Target, the protein component of ribonuclease P from Leptolinea: MKRRFRLTRSNDIKRVRRAGKSYAHPLVVLVVSTASENTHRIAIITGKSVGGAVERNLIRRRLRAICDHLLPEMKPGFEAVLIARGPSQKAEFRDLENVVSSVFQRAGLINISNG

Starting binder, a nanobody (VHH): QVQLQESGGGLVQAGDSLRLSCTTSGSTFSRLTMGWFRQAPGEEREFGASIFSSGLTFYADSVKGRFTISRDNAKNTVYLQMNSLKAEDTAVYYCAASERFAGFSTEGAGYWGQGTQVTVSS

The site combined a helical face of the target, including R94, D95, N98, V99, S102 and R106, with the neighboring A91 and E92 and a strand-to-loop segment from A24 to L27. The nanobody met it mainly through CDR2 and CDR3, with R31 of CDR1 adding a backbone hydrogen bond to target R94. Residues are numbered sequentially along each chain, not by an antibody scheme.

All structures were predicted, and every statement about binding rests on scoring their interfaces, not on measurement. Each variant carried one mutation and was compared with the template, the best design up to that point.

## Variant 1: position 104

Mutating F to R at position 104, in CDR3, was predicted to bind far worse. The phenylalanine had packed against target H25 and P26, whereas the variant could not be placed with confidence. Those two rings probably suit a flat, nonpolar partner better than a flexible, charged one.

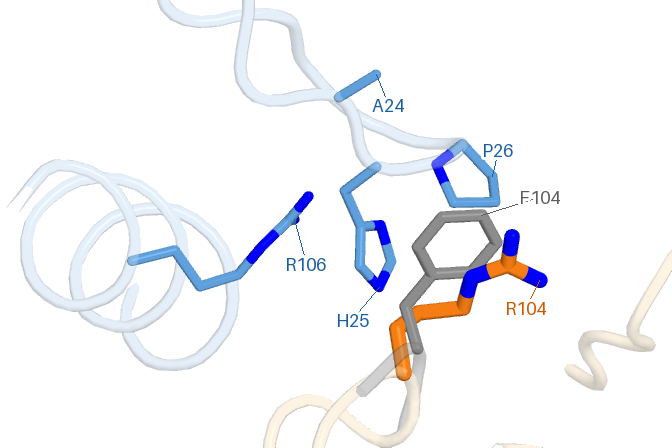
F to R at position 104 near target A24, H25, P26 and R106, with the old side chain gray, the new one orange and target residues blue. Only one of the repeated predictions is pictured each time, with dashes for its possible hydrogen bonds; the text follows the consensus of the predictions, so the two can differ.

## Variant 2: position 54

The CDR2 mutation S to G at position 54 ranked worse. Serine had rested against target E92 and hydrogen-bonded to D95. No reliable pose emerged, but glycine has no hydroxyl to offer an aspartate, and it may also have loosened the loop.

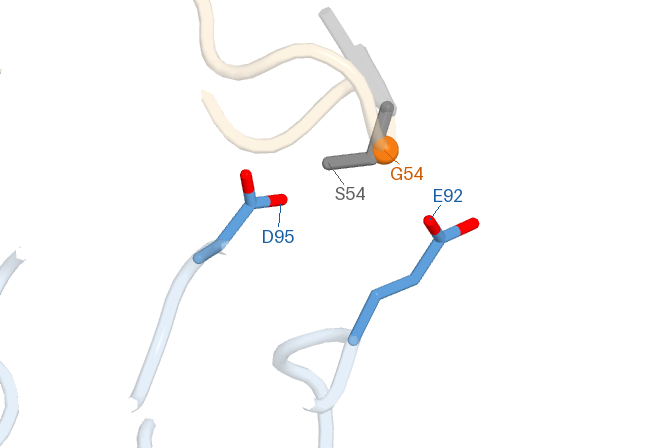
S to G at position 54, with target E92 and D95.

## Variant 3: position 102

With A to N at position 102, in CDR3, the design scored far below the template. Alanine had sat against target N98 and V99 while its backbone hydrogen-bonded to H25. The variant's placement was uncertain; a larger, polar side chain probably fitted poorly where the backbone came so close to the target.

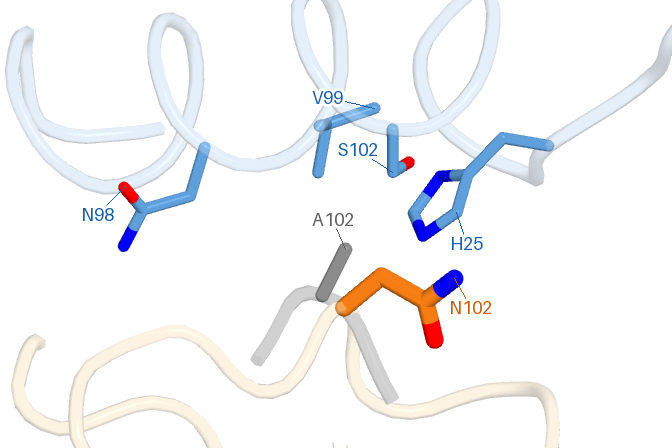
A to N at position 102, with target H25, N98, V99 and S102.

## Variant 4: position 56

Changing L to I at position 56, in CDR2, was predicted to be deleterious. Leucine had contacted target A91, and the isoleucine variant lacked a dependable pose. Since the two residues are isomers, shape was the likely issue: isoleucine branches nearer the backbone.

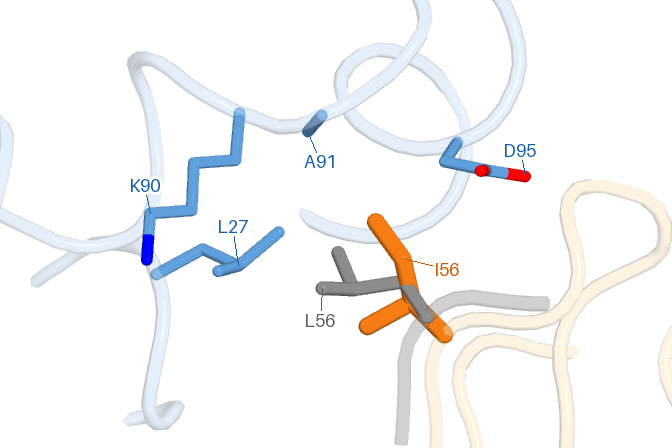
L to I at position 56, with target L27, K90, A91 and D95.

## Variant 5: position 52

F to L at position 52 was far inferior by the score. This CDR2 phenylalanine had lain against target D95 and V99, and without it the binding mode was unresolved. Leucine is also hydrophobic, which suggested that the ring's size and flatness mattered.

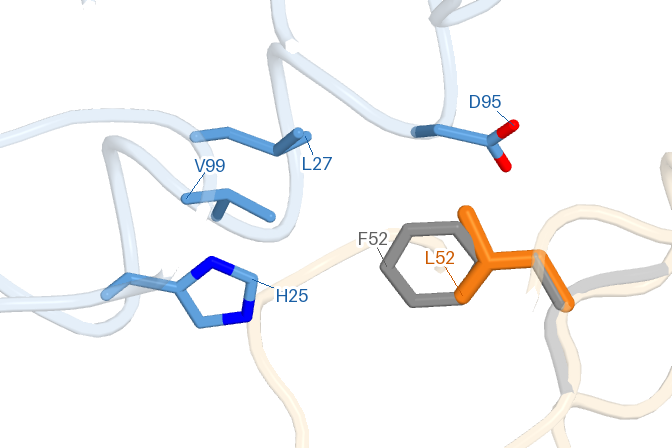
F to L at position 52, overlaid on the template's pose, with target H25, L27, D95 and V99.

## Variant 6: position 102

A to S at position 102 ranked worse than the template. Serine kept the backbone hydrogen bond to target H25 and the contact with V99, and added a hydrogen bond to the target's own S102, but no longer packed against N98. The extra bond evidently did not compensate. Alongside the larger loss with asparagine, this suggested a preference for a small, nonpolar residue.

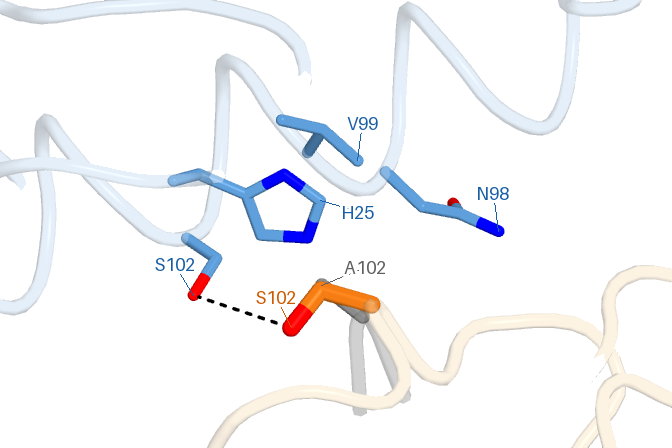
A to S at position 102, with target H25, N98, V99 and S102.

## Variant 7: position 107

The CDR3 mutation E to V at position 107 was predicted to bind better. Glutamate had packed against target R106 without forming a salt bridge. Valine kept that contact and added target Q105 and I112, although binder L56 lost touch with A91. Arginine and glutamine have nonpolar stems, which together with isoleucine plausibly made a good seat for a compact hydrophobic group. This variant became the template.

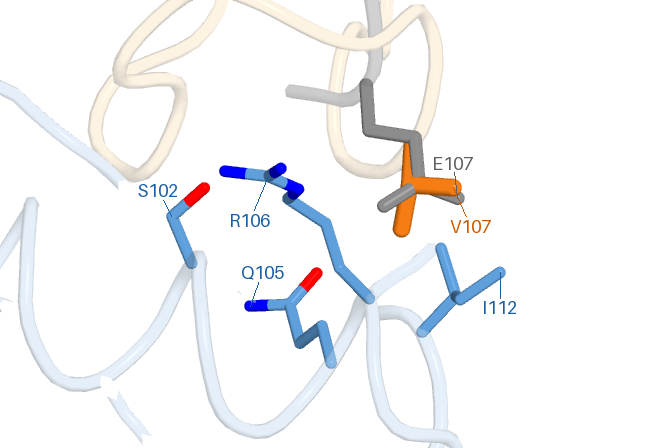
E to V at position 107, with target S102, Q105, R106 and I112.

## Variant 8: position 52

On the new template, F to R at position 52 scored far lower. The ring's packing against target D95 and V99 gave way to an uncertain pose. Arginine might in principle have paired with D95, but this result and the leucine one both pointed to a need for the aromatic ring.

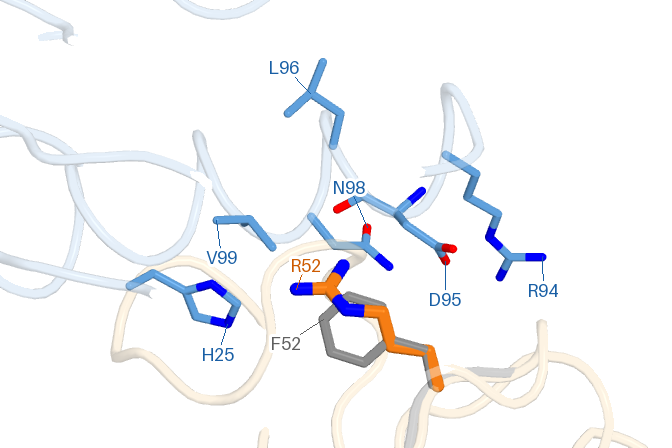
F to R at position 52, overlaid on the template's pose, with target H25, R94, D95, N98 and V99.

## Variant 9: position 107

V to R at position 107 was predicted to be strongly deleterious. Valine had nestled against target Q105, R106 and I112, while the arginine variant found no convincing placement. A long, positive side chain beside R106 probably brought both crowding and repulsion.

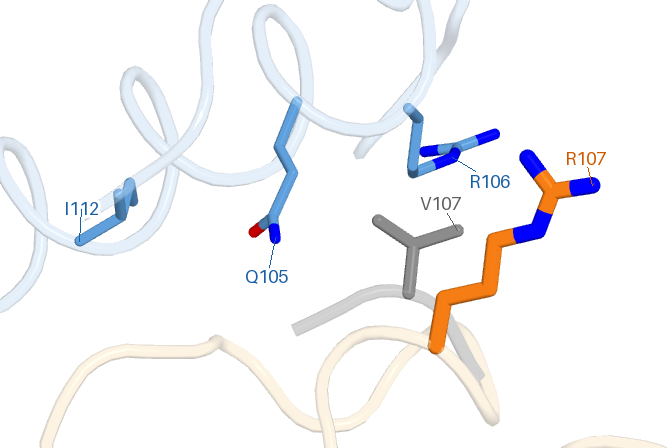
V to R at position 107, with target Q105, R106 and I112.

## Variant 10: position 100

Mutating R to L at position 100, in CDR3, gave a design inferior by the score. In the template, arginine formed a salt bridge with target E73. Leucine only grazed N98, and binder S105 lost its contact with target R106. The shorter, uncharged side chain apparently offered little in exchange.

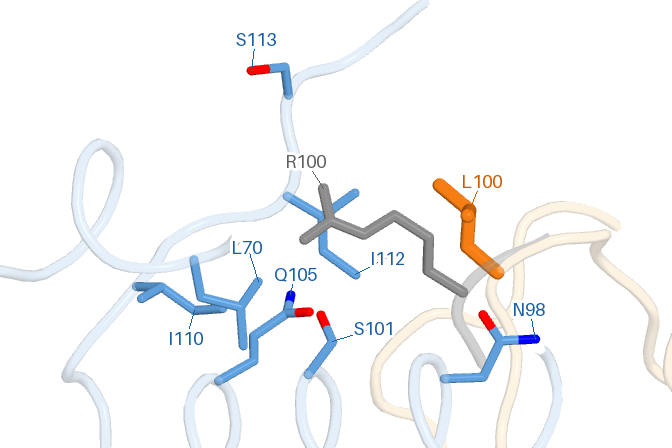
R to L at position 100, with target L70, N98, Q105 and I112.

## Variant 11: position 105

S to D at position 105, also in CDR3, was predicted to bind worse. Like serine, aspartate packed against target R106, and it added a salt bridge to that residue; binder L56 also regained A91. These gains did not explain the result, though the cost of stripping water from a carboxylate can exceed the return from an ion pair.

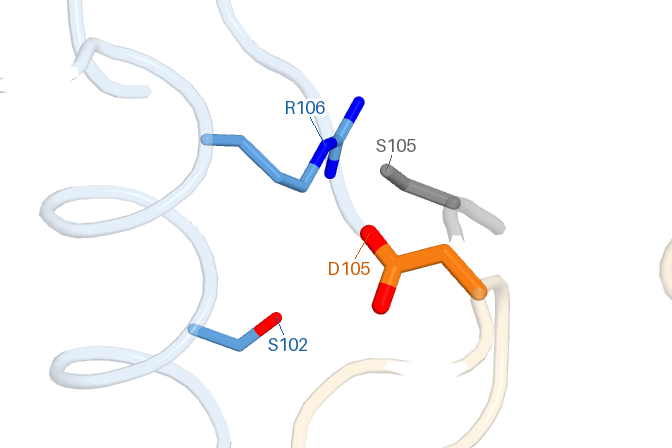
S to D at position 105, with target S102 and R106.

## Variant 12: position 100

R to S at position 100 ranked far worse. The arginine that had paired with target E73 was gone, and the model could not settle on a pose. Serine lacks both length and charge, and its larger penalty compared with leucine suggested that reach counted here.

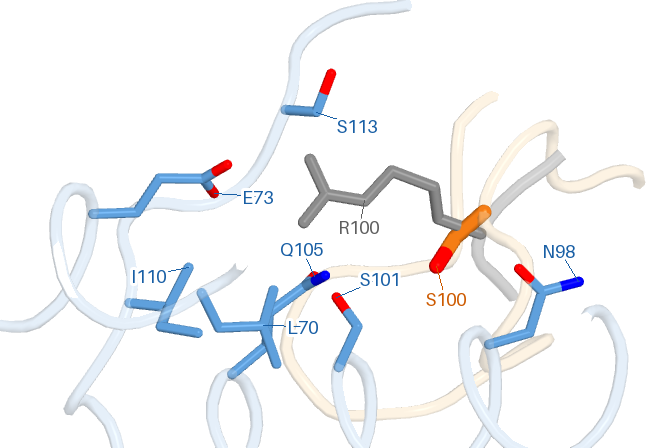
R to S at position 100, overlaid on the template's pose, with target L70, E73, N98 and Q105.

## Variant 13: position 100

The mutation R to K at position 100 was predicted to be about neutral. Lysine packed against target I112 and made no salt bridge with E73, so that particular pair seemed dispensable. What arginine and lysine share, and leucine and serine lack, is a long chain with a positive tip. The template kept arginine.

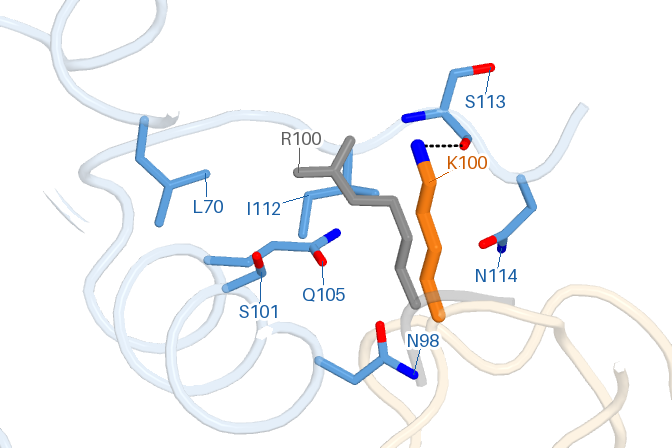
R to K at position 100, with target N98, Q105, I112 and N114.

## Variant 14: position 99

With E to L at position 99, in CDR3, the design scored below the template. Glutamate had made a salt bridge with target R94 and a backbone hydrogen bond to N98. Leucine preserved only the backbone bond. Binder R100 gained a contact with target I112, but this apparently did not make up for the lost ion pair.

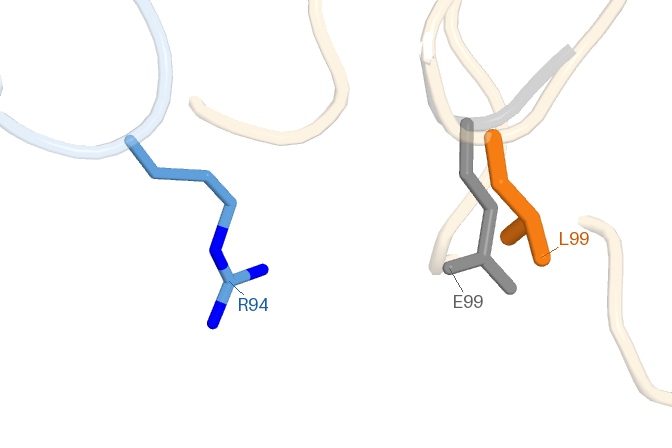
E to L at position 99, with target R94.

## Variant 15: position 58

F to L at position 58, in CDR2, was superior by the score. Phenylalanine had touched target H25, P26 and L27, whereas leucine touched only P26. Elsewhere, binder L56 gained contact with target A91, binder A102 with target N98, and binder V107 with target S102, while binder S105 lost R106. The smaller hydrophobic residue may have let both loops settle more closely. The mutation was carried forward, joining V107 in the template.

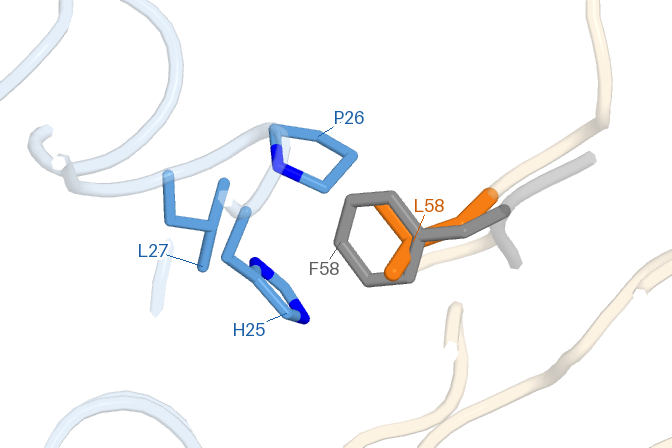
F to L at position 58, with target H25, P26 and L27.

## Variant 16: position 101

Changing F to W at position 101, in CDR3, ranked worse. Either ring only brushed target N98, but with tryptophan, binder A102 lost its packing against N98 and binder V107 lost target S102. The larger ring may have acted indirectly, by shifting the loop.

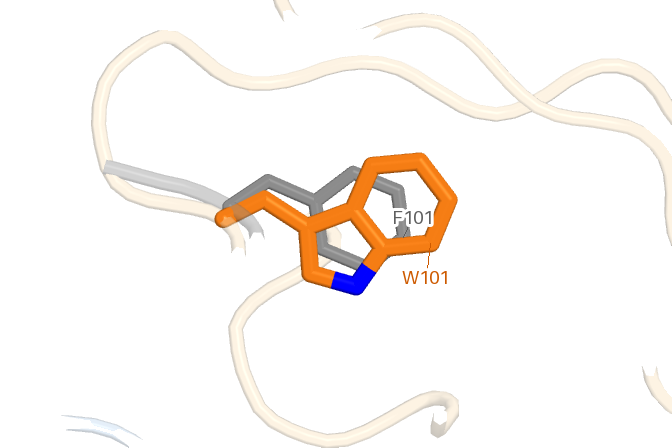
W in place of F at position 101, with no target residue near enough to be drawn.

## Variant 17: position 58

L to D at position 58 was predicted to bind worse. Leucine had rested on target P26, but the variant adopted a different pose. There, aspartate contacted target H25, S102 and R106, with a hydrogen bond to S102 and a salt bridge to R106. These bonds belonged to a lower-scoring arrangement, and the original seat beside proline probably suited a nonpolar residue.

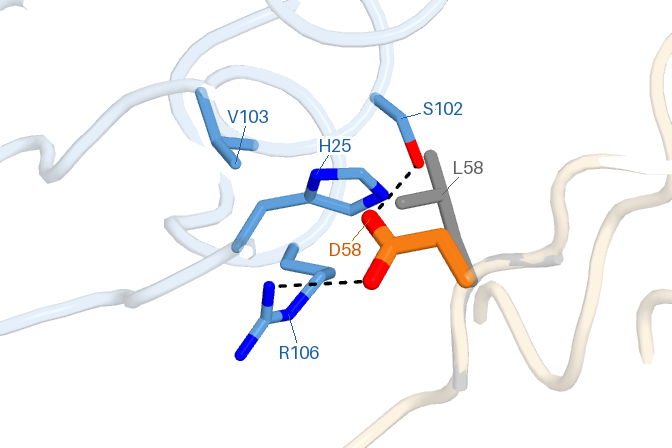
L to D at position 58, with the old binder overlaid on the new pose and target H25, S102, V103 and R106 drawn.

## Variant 18: position 99

E to D at position 99 scored far below the template. Glutamate had linked target R94 and N98, whereas the aspartate variant had no trustworthy pose. Aspartate keeps the charge but is one carbon shorter. Because it fared worse than leucine, a missed salt bridge alone seemed insufficient; a carboxylate held nearer the backbone may also have disturbed the loop.

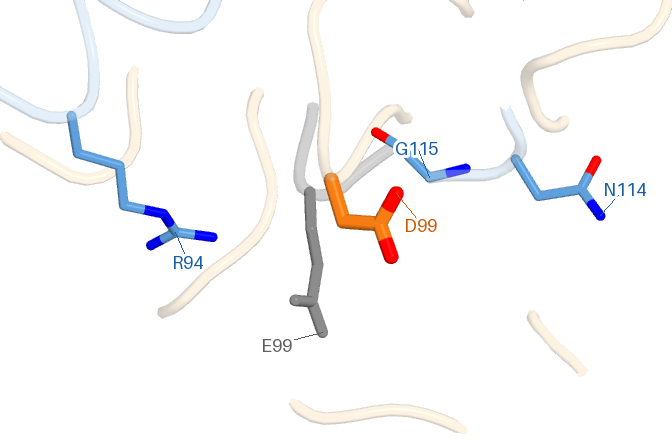
E to D at position 99, overlaid on the template's pose, with target R94, N114 and G115.

## Variant 19: position 101

F to Y at position 101 was predicted to be highly deleterious. Phenylalanine had made only marginal contact with target N98, yet one added hydroxyl left the pose in doubt. The contacts did not account for this. As with tryptophan, an effect on the shape of CDR3 was possible.

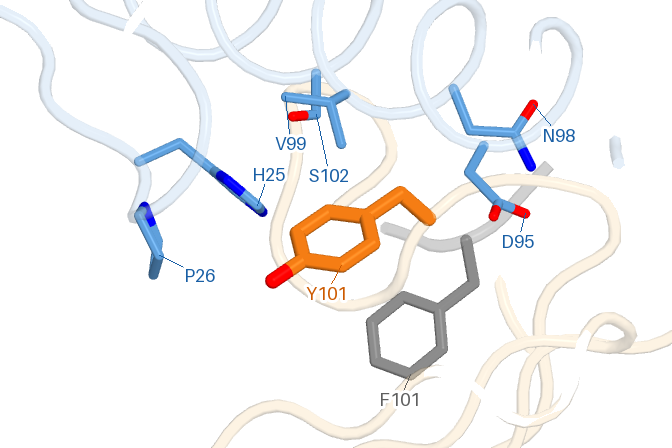
F to Y at position 101, overlaid on the template's pose, with target H25, P26, D95, N98 and V99.

## The resulting design

The best design was variant 15, which combined E to V at position 107 with F to L at position 58. It ranked far better than the starting nanobody, although its predicted interface was only moderately confident.

Final sequence: QVQLQESGGGLVQAGDSLRLSCTTSGSTFSRLTMGWFRQAPGEEREFGASIFSSGLTLYADSVKGRFTISRDNAKNTVYLQMNSLKAEDTAVYYCAASERFAGFSTVGAGYWGQGTQVTVSS

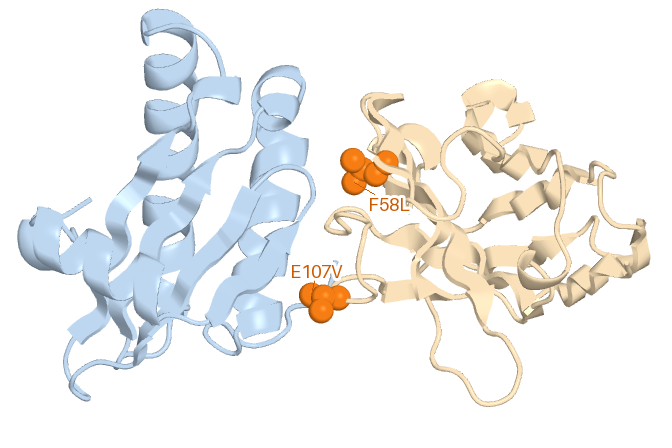
The final complex, with the target pale blue, the binder pale orange and the side chains that differ from the start as orange spheres.

## What the target wants from a binder

The predictions favored a closely fitted, largely nonpolar interface. They preferred aromatic rings at binder position 52, against target D95 and V99, and at 104, against A24, H25 and P26. Moderate-sized aliphatic residues suited the surrounding seats: leucine at 56 against A91, leucine at 58 against P26, and valine at 107 against S102, Q105 and R106. Position 102 did best with alanine, its backbone bonded to target H25.

The favored polar residues were serine at 54, hydrogen-bonding to target D95, and glutamate at 99, long enough to reach R94. Position 100 did best with a long, positive side chain, either arginine or lysine. Serine at 105 and phenylalanine at 101 were best left in place, the latter despite its slight contact.

The predictions argued against arginine at 52, 104 or 107, polar residues at 102, and aspartate at 58 or 105, even where it paired with target R106. They also disfavored seemingly conservative swaps at 56, 99 and 101, where exact shape appeared to matter more than chemical class.